Researcher: The target is an HNH nuclease domain-containing protein from Marvinvirus: MNEQRCTVLVRRRAGSLDPGLDEHSEYLPCEVCGKYAKNLERHHRQFRSRGGLWVPSNILLLCPVCHLSATEEREWTREYGMNVSERQVPEEVPVKLWHEPRMVCLHDDGSFTPAIL

The starting antibody Fv, numbered sequentially along each of its heavy and light chains, is: VH: EVQLLESGGGLVQPGGSLRLSCAASGFTGHTESDSWVRQAPGKGLEWVSSIPRSSGSTYYADSVKGRFTISRDNSKNTLYLQMNSLRAEDTAVYYCARSTMARDESSKYETVWGQGTTVTVSS VL: QAVLTQPASLSASPGASASLTCTLRSGISVSPNTIYWYQQKPGSPPQYLLRYLTDFLKQQGSGVPSRFSGSKDASANAGILLISGLQSEDEADYYCMIELPADQVFGGGTKLTVL

The predicted pose of the binder on its target:
């Protein structure tokens, strides 16, 4: 999947709970902390240097604070599923989204389903 | 302006049923979740049940599973708690609570609580 | 074995600071858990004060004075609510809460007395 197509799906996922939002909205919520921002960044859960692909299961739309924390691989970002090792499959590693009490698995069609933990 | 109003509490015998309602008005942010939280006389807060906006999944405390059902009618902006097989230990003030996030740069997070409705289970 | 433990009571003088602790059970790390704080005065519903995950991921409730702040003590595995410049209206019950994967858990509450 190319970067542009992936970005459309990820932005659509980020705005999916608000019917007034779409992938073109200037402000969207950070997928982890829920803060609305216009400078959201696309984070590779499995880093590109470790083989991470432009696919919705591997990309989180994050505010700069959450993105920096995940890039630093802090303990809480690992617990939130924001980091995926090169030997893991991103679609199989649960992530904690700001609006879900249960962790979810992200799918490459831009959907997500509750994780069974 | 923002308001949650509970109703449907009352006196009921053990084994009875009640349905609580929580009418929401004035909310402008997007809802993260709706919850019922109870407080027995002289005791602390106890989470009862939640329904997040995103999934339609429902969650229950172990003490109420199989007896209580949370639901939401978005057309009426109203949260419900159906309580069946009531026990004396269910006696409490029942609060509804709504957590929201503002849709602007402030991204203000808020949890709003209702005033509570009293359920008394006594023979 | 309670998931969250709070001291039952705490007393402090007007103008002083109070540090209210919320200790997580062994096996549940405070680090990834957002700690929610609520105030409840007698005869009233609880009110949201703030939540704290990190110094950069925290949110104060509308109308909550800046003298209320959240933090964590990692060595004690605890969330902390700090109330500085105590006023008589701060006398209340204070509850912490965390969200676990399938439920929410409240602490037992701390009664703060301002003498």
């Amino acid at each position: 999947m190319n970067e542009q197509r992936c970005t459309v799906l990820v932005r659509r996922r980020a705005g999916s709970l608000d019917p007034g939002l779409d992938e073109h909205s200037e402000y969207l919520p950070c997928e982890v902390c829920g803060k609305y921002a216009k400078n959201l960044e696309r984070h590779h859960r499995q880093f590109r240097s470790r083989g991470g692909l432009w696919v919705p299961s591997n990309i989180l739309l994050l505010c700069p604070v959450c993105h920096l924390s995940a890039t630093e691989e802090r303990e809480w970002t690992r617990e939130y599923g924001m980091n995926v090792s090169e030997r893991q499959v991103p679609e199989e590693v649960p992530v904690k989204l700001w609006h879900e009490p249960r962790m979810v698995c992200l799918h490459d069609d831009g959907s997500f389903t509750p994780a069974i933990l | 302006e923002v308001q949650l109003l509970e109703s449907g509490g009352g006196l009921v015998q053990p084994g009875g049923s009640l349905r609580l309602s929580c009418a929401a008005s004035g909310f402008t942010g997007h809802t993260e979740s709706d919850s019922w939280v109870r407080q027995a006389p002289g005791k602390g807060l106890e989470w009862v049940s939640s329904i997040p906006r995103s999934s339609g999944s429902t969650y229950y405390a172990d003490s109420v599973k199989g007896r209580f059902t949370i639901s939401r009618d978005n057309s009426k902006n109203t949260l419900y708690l159906q309580m069946n097989s009531l026990r004396a230990e269910d006696t409490a003030v029942y609060y509804c609570a709504r957590s929201t996030m503002a849709r602007d740069e402030s991204s203000k997070y808020e949890t709003v609580w209702g005033q509570g409705t009293t359920v008394t289970v006594s023979s | 074995q309670a998931v969250l433990t709070q001291p039952a009571s705490l007393s402090a003088s007007p103008g002083a600071s109070a540090s209210l602790t919320c200790t997580l059970r062994s096996g549940i790390s405070v680090s990834p858990n957002t700690i929610y704080w609520y105030q409840q005065k007698p005869g009233s519903p609880p009110q949201y004060l703030l939540r704290y995950l990190t110094d950069f991921l925290k949110q104060q409730g509308s109308g909550v004075p800046s003298r209320f702040s959240g933090s964590k003590d990692a060595s004690a595995n605890a969330g902390i609510l700090l109330i500085s410049g105590l006023q008589s209206e701060d006398e209340a019950d204070y509850y912490c809460m965390i969200e676990l994967p399938a439920d929410q858990v409240f602490g037992g509450g701390t009664k703060l007395t301002v003498l």

Modeller: All structures here are computer models, and the effects on binding are predicted by scoring their interfaces, not measured.

Researcher: What happens with tryptophan in place of heavy His30, in CDR-H1, together with tyrosine in place of light Ser31, in CDR-L1?

Modeller: The pair is predicted to be deleterious, so the starting design remains the parent. Heavy His30 rests against target Tyr36 and Trp98, while light Ser31 grazes target Glu75 and Trp76. With both enlarged, the antibody cannot be placed reliably. Crowding is possible, but neither change can be blamed alone.

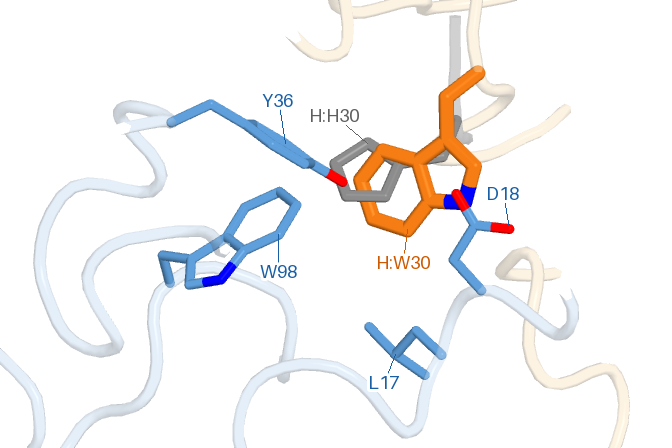
Tryptophan in place of heavy His30, with the old side chain gray, the new one orange, and target Leu17, Asp18, Tyr36 and Trp98 blue. Here and below, any dashes link polar atoms that lie close in one sampled model; the text follows the consensus of the predictions, so the two can differ.

Researcher: And valine in place of heavy His30, by itself?

Modeller: That scores above the parent and is carried forward. Valine keeps the contact with target Tyr36 and gives up Trp98, while light Phe56 loses its contact with target Val65. A compact, nonpolar side chain may fit beside the tyrosine ring better than histidine, though the contacts alone do not explain the gain.

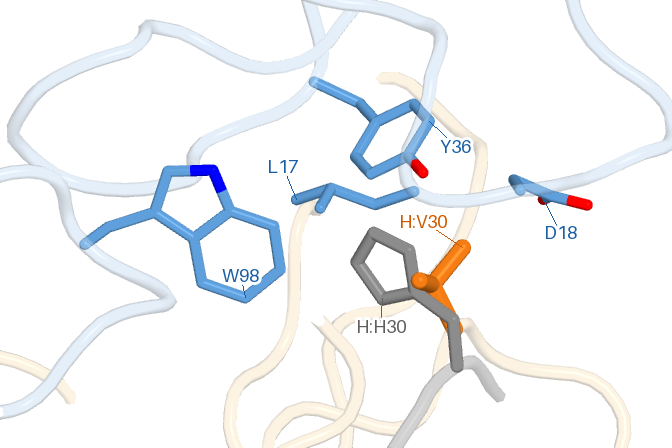
Valine in place of heavy His30, with target Leu17, Asp18, Tyr36 and Trp98.

Researcher: On that new parent, what does histidine in place of light Leu53 do in CDR-L2?

Modeller: It is predicted to destabilize the complex greatly. The leucine lies against target Trp76, and the histidine design has no dependable binding arrangement. The broad indole ring probably prefers a hydrocarbon neighbour to a polar ring that needs hydrogen-bond partners.

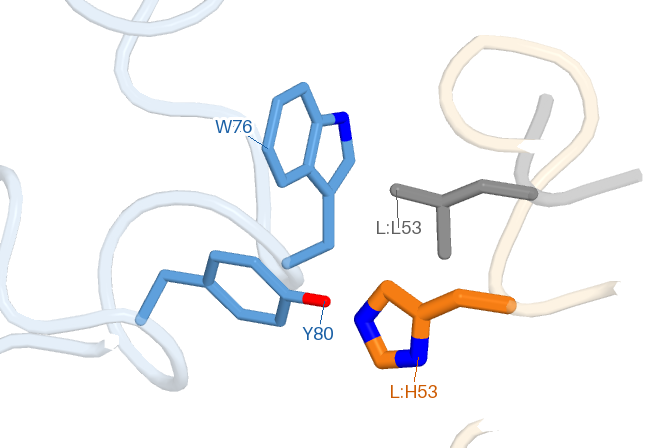
Histidine in place of light Leu53, with target Trp76 and Tyr80.

Researcher: How about threonine in place of heavy Asp104, in CDR-H3?

Modeller: This design scores far below the parent. The aspartate only brushes target Tyr36, and the threonine's position is uncertain, so direct contacts do not account for so large an effect. Aspartate may help set the shape of the loop.

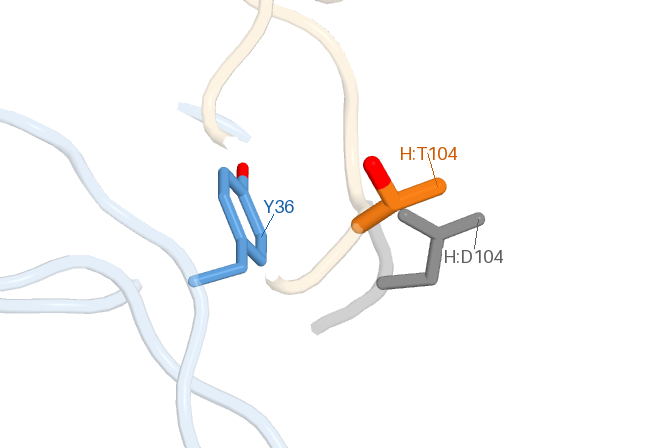
Threonine in place of heavy Asp104, with target Tyr36.

Researcher: What comes of valine in place of light Thr54, in CDR-L2?

Modeller: It is expected to reduce affinity sharply. The threonine sits against target Trp76, whereas the valine design yields no trustworthy model of the complex. The two side chains are nearly the same shape, with a methyl replacing a hydroxyl, which suggests that the hydroxyl matters even without a modelled hydrogen bond to the target.

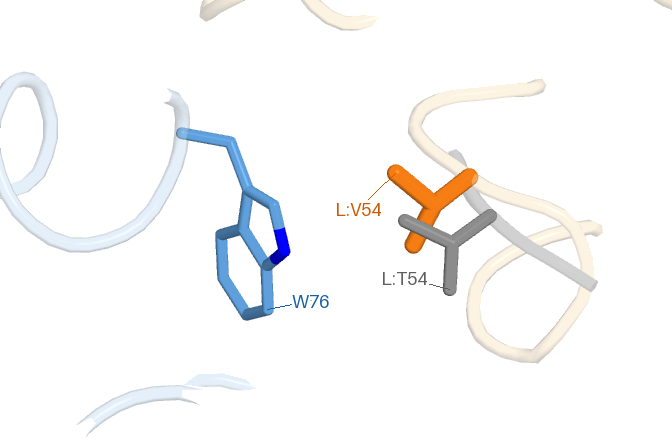
Valine in place of light Thr54, with target Trp76.

Researcher: And lysine in place of heavy Ser107, in CDR-H3?

Modeller: That is predicted to be strongly deleterious. The serine touches target Lys35 and hydrogen-bonds to the backbone of target Tyr36. Where the new lysine would settle is unclear, but a long, positive side chain could be both cramped here and repelled by Lys35.

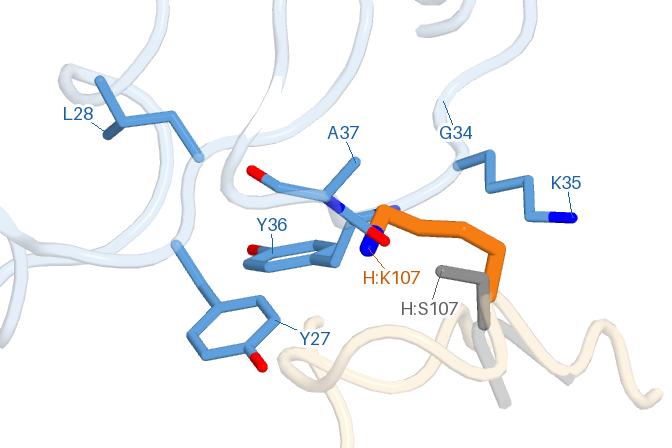
Lysine in place of heavy Ser107, laid onto the parent's pose, with target residues including Gly34, Lys35 and Tyr36.

Researcher: What about valine in place of light Arg51, in the framework?

Modeller: A large reduction in affinity is expected. The arginine makes only glancing contact with target Cys33, and the valine design cannot be positioned with confidence. That small contact does not explain the result; the arginine might instead support the neighbouring loops.

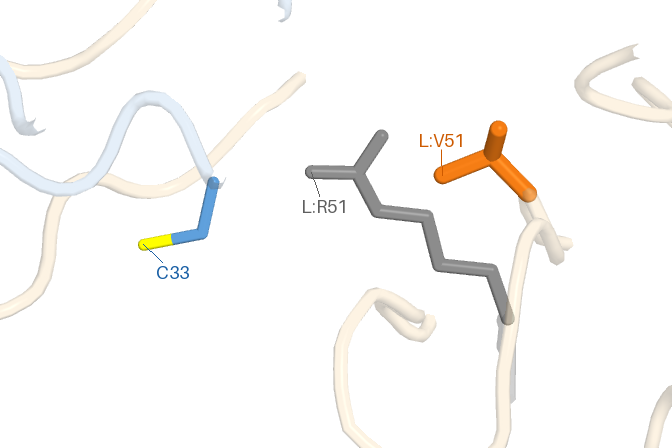
Valine in place of light Arg51, with target Cys33.

Researcher: How does phenylalanine in place of heavy Glu105 fare in CDR-H3?

Modeller: It scores far below the parent. The glutamate lies alongside target Tyr27, and no reliable geometry emerges with phenylalanine. Although aromatic rings can pair well, this position may be exposed to water and better served by a flexible, charged side chain.

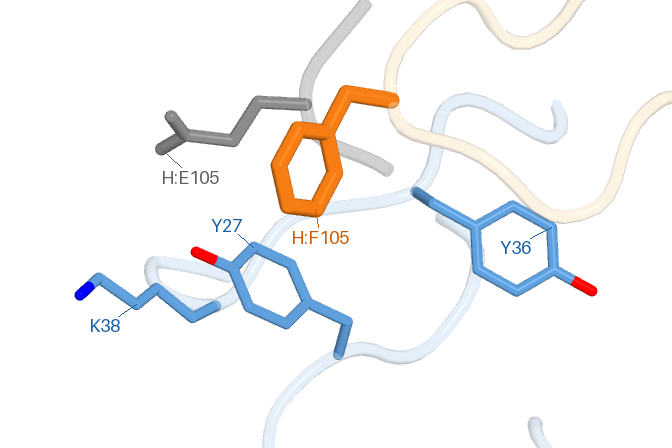
Phenylalanine in place of heavy Glu105, with target Tyr27, Tyr36 and Lys38.

Researcher: Back in CDR-L2, what does asparagine in place of light Thr54 do?

Modeller: The change is predicted to destabilize the complex severely. Threonine's contact with target Trp76 gives way to an uncertain binding mode. Valine keeps the branching and asparagine keeps the polarity, yet both fare badly, so the site may need threonine's combination of the two.

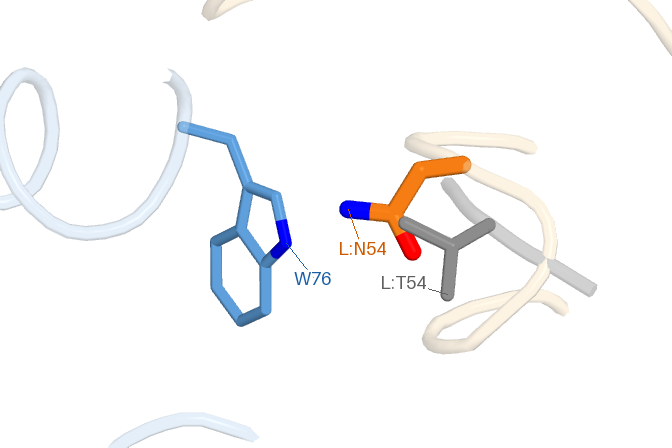
Asparagine in place of light Thr54, with target Trp76.

Researcher: Consider glycine in place of heavy Pro52, in CDR-H2, with methionine in place of heavy Ala102, in CDR-H3.

Modeller: Together they are expected to reduce affinity. The proline meets target Pro101 and the alanine just reaches target Tyr36, but neither replacement can be located reliably. Glycine could loosen its loop or methionine could crowd the tyrosine, and this design does not separate those possibilities.

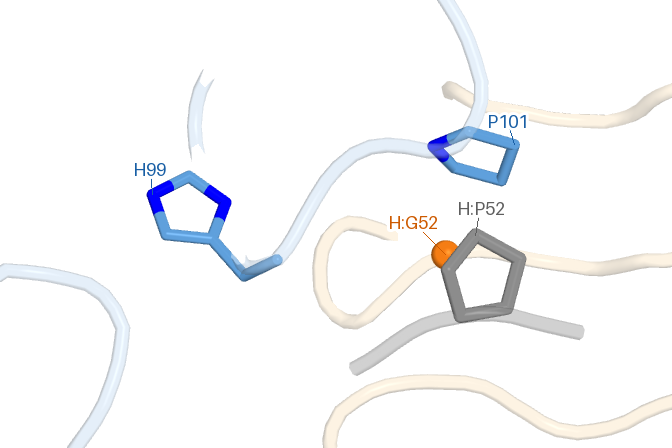
Glycine in place of heavy Pro52, with target His99 and Pro101.

Researcher: What about glycine in place of heavy Glu32, in CDR-H1?

Modeller: It is predicted to be deleterious. Glutamate leans on target Trp98, whereas glycine only skims Trp98 and His99. Heavy Ser54 and Met101 gain contacts with target Leu17 and Tyr36 respectively, but heavy Arg53 loses its packing and hydrogen bond with Leu17, and heavy Tyr59 its hydrogen bond to target Glu100. Removing the side chain probably leaves the tryptophan poorly covered.

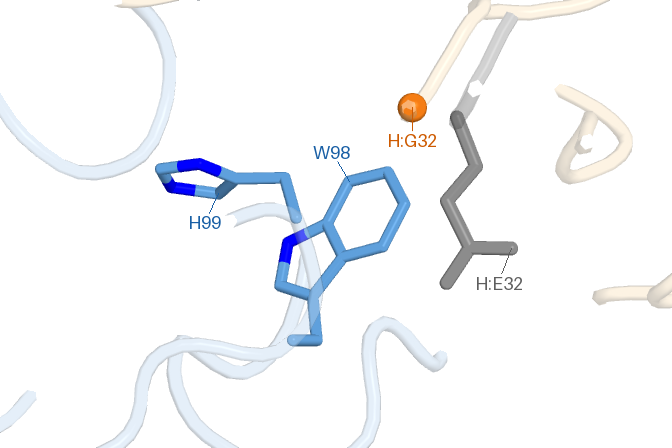
Glycine in place of heavy Glu32, with target Trp98 and His99.

Researcher: And glycine in place of heavy Ser107, in CDR-H3?

Modeller: This is predicted to be beneficial, and it joins heavy Val30 in the parent. Glycine has only a faint contact with target Lys35 and lacks serine's hydrogen bond to the target Tyr36 backbone. The bond from heavy Tyr59 to target Glu100 also disappears. These losses do not explain an improvement, but given the lysine result, the loop may benefit from less bulk or more backbone freedom here.

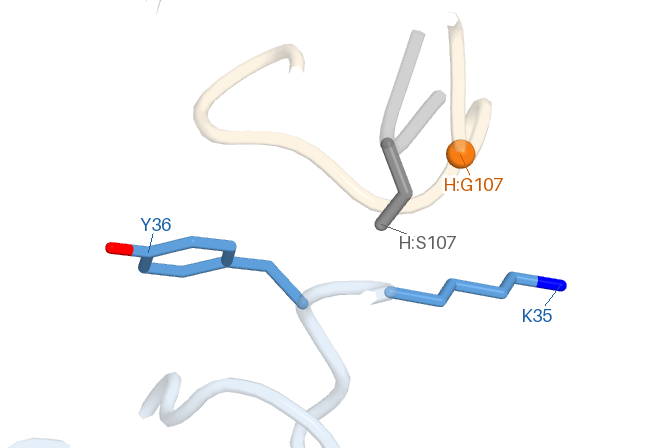
Glycine in place of heavy Ser107, with target Lys35 and Tyr36.

Researcher: What follows from glutamine in place of heavy Tyr59, in CDR-H2?

Modeller: The design scores below the parent. Glutamine reaches target Pro101 and Arg102 just as tyrosine does. Elsewhere, heavy Arg103 gains contact with target Tyr36, and light Ser31 loses its packing against target Glu75. A flat ring plausibly offers the proline and arginine a better surface than a flexible amide can.

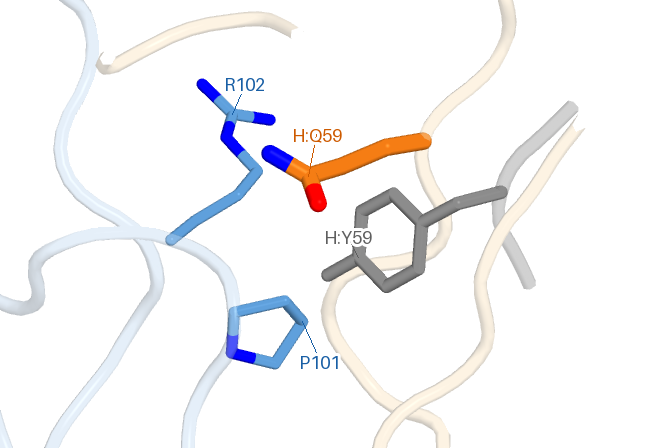
Glutamine in place of heavy Tyr59, with target Pro101 and Arg102.

Researcher: Take isoleucine in place of heavy Glu32 and tyrosine in place of heavy Pro52, in CDR-H1 and CDR-H2.

Modeller: The pair is expected to enhance affinity greatly, and this design becomes the parent. Each position keeps its partner, with isoleucine against target Trp98 and tyrosine against target Pro101. Heavy Val30 gains contact with target Leu17, heavy Arg103 with target Asp18, and heavy Ser54 forms a hydrogen bond to target His99. Hydrogen bonds from heavy Arg53 to the Leu17 backbone and from light Ser31 to target Glu75 are lost. Isoleucine may cover the indole without burying a charge, and aromatic rings often stack well on proline, but the credit belongs to the pair.

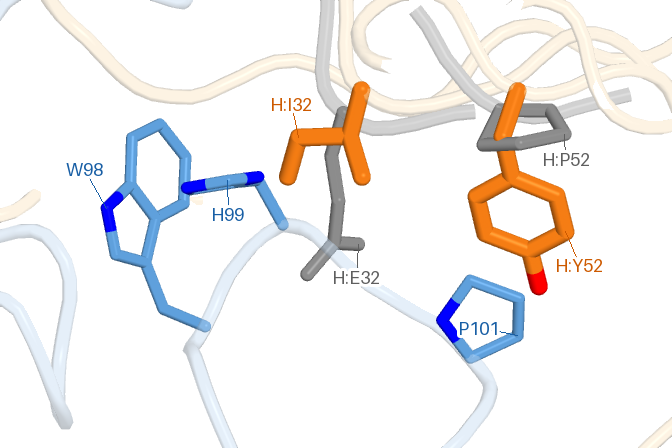
Tyrosine in place of heavy Pro52 and isoleucine in place of heavy Glu32, with target Trp98, His99 and Pro101.

Researcher: What about isoleucine in place of heavy Tyr52, combined with tryptophan in place of light Thr54?

Modeller: That combination scores far below the parent. Isoleucine still meets target Pro101, and tryptophan extends beyond target Trp76 to Ser69 and Arg74. Heavy Ser54 gains contact with target Leu17, and heavy Asp104 forms a backbone hydrogen bond with target Tyr36. However, heavy Val30, Arg53 and Arg103 lose their packing against target Tyr36, Leu17 and Asp18 respectively. The bulky tryptophan may shift the interface, or the tyrosine ring may be missed.

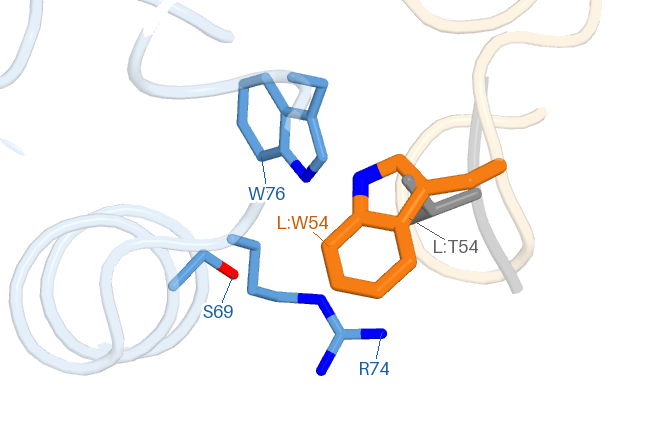
Tryptophan in place of light Thr54, with target Ser69, Arg74 and Trp76.

Researcher: How does valine in place of light Arg51 behave in the current parent?

Modeller: Again it is predicted to be deleterious, though less severely. The arginine's marginal touch on target Cys33 goes, and valine finds no consistent target partner. Heavy Val30 and Ser54 also lose packing against target Tyr36 and His99 respectively. Effects on the other chain would fit an indirect, structural role for this framework residue.

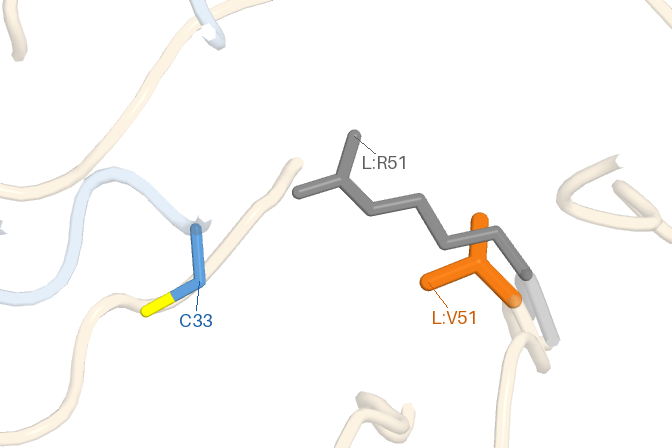
Valine in place of light Arg51, shown with target Cys33.

Researcher: And phenylalanine in place of heavy Arg103, in CDR-H3?

Modeller: It is predicted to destabilize the complex. The ring keeps arginine's contacts with target Asp18 and Tyr36 but cannot form its salt bridge to Asp18, and heavy Arg53 loses contact with target Leu17. The likely cost is leaving the aspartate without its positive partner.

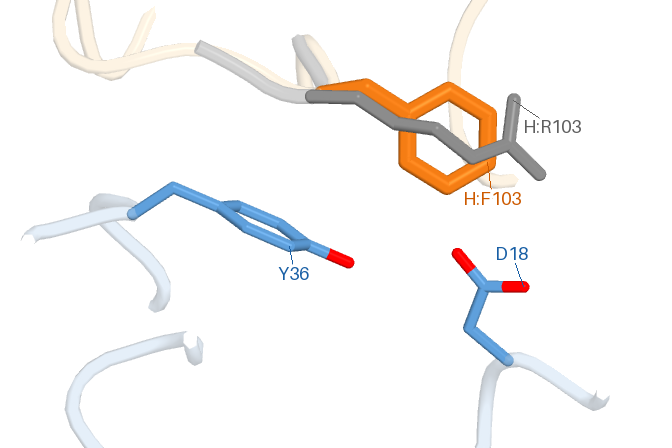
Phenylalanine in place of heavy Arg103, with target Asp18 and Tyr36.

Researcher: Which design is best overall?

Modeller: The one carrying heavy Val30, Ile32, Tyr52 and Gly107, with the light chain unchanged. It scores far above the start, and its interface is modelled with confidence. Its sequence is: VH: EVQLLESGGGLVQPGGSLRLSCAASGFTGVTISDSWVRQAPGKGLEWVSSIYRSSGSTYYADSVKGRFTISRDNSKNTLYLQMNSLRAEDTAVYYCARSTMARDESGKYETVWGQGTTVTVSS VL: QAVLTQPASLSASPGASASLTCTLRSGISVSPNTIYWYQQKPGSPPQYLLRYLTDFLKQQGSGVPSRFSGSKDASANAGILLISGLQSEDEADYYCMIELPADQVFGGGTKLTVL

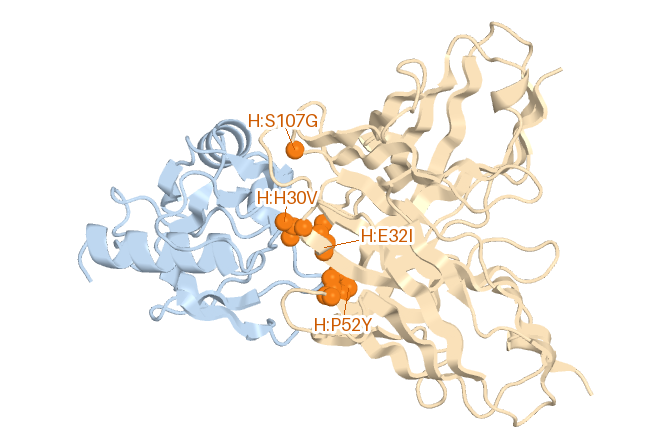
The whole final complex, with the target pale blue, the antibody pale orange and the side chains that differ from the start as orange spheres.

Researcher: What does this target want from a binder?

Modeller: On the heavy chain, the predictions favor compact hydrophobic side chains against the target's aromatic rings, with Val30 at target Tyr36 and Ile32 at target Trp98. They favor aromatic residues at heavy 52 and 59 around target Pro101, although Ile32 and Tyr52 are supported only as a pair. Heavy Arg103 supplies a positive charge for target Asp18, and heavy Ser54 hydrogen-bonds to target His99 and Glu100. Heavy 107 does best as glycine.

On the light chain, Leu53, Thr54 and Leu57 gather around target Trp76, and Pro32 meets target Glu79 and Tyr80. The predictions favor keeping light 53 nonpolar and light 54 as threonine. They argue against lysine at heavy 107, phenylalanine at heavy 103 or 105, and removing the side chain at heavy 32. They also favor retaining heavy Asp104 and light Arg51, whose replacements are costly even though both hardly reach the target.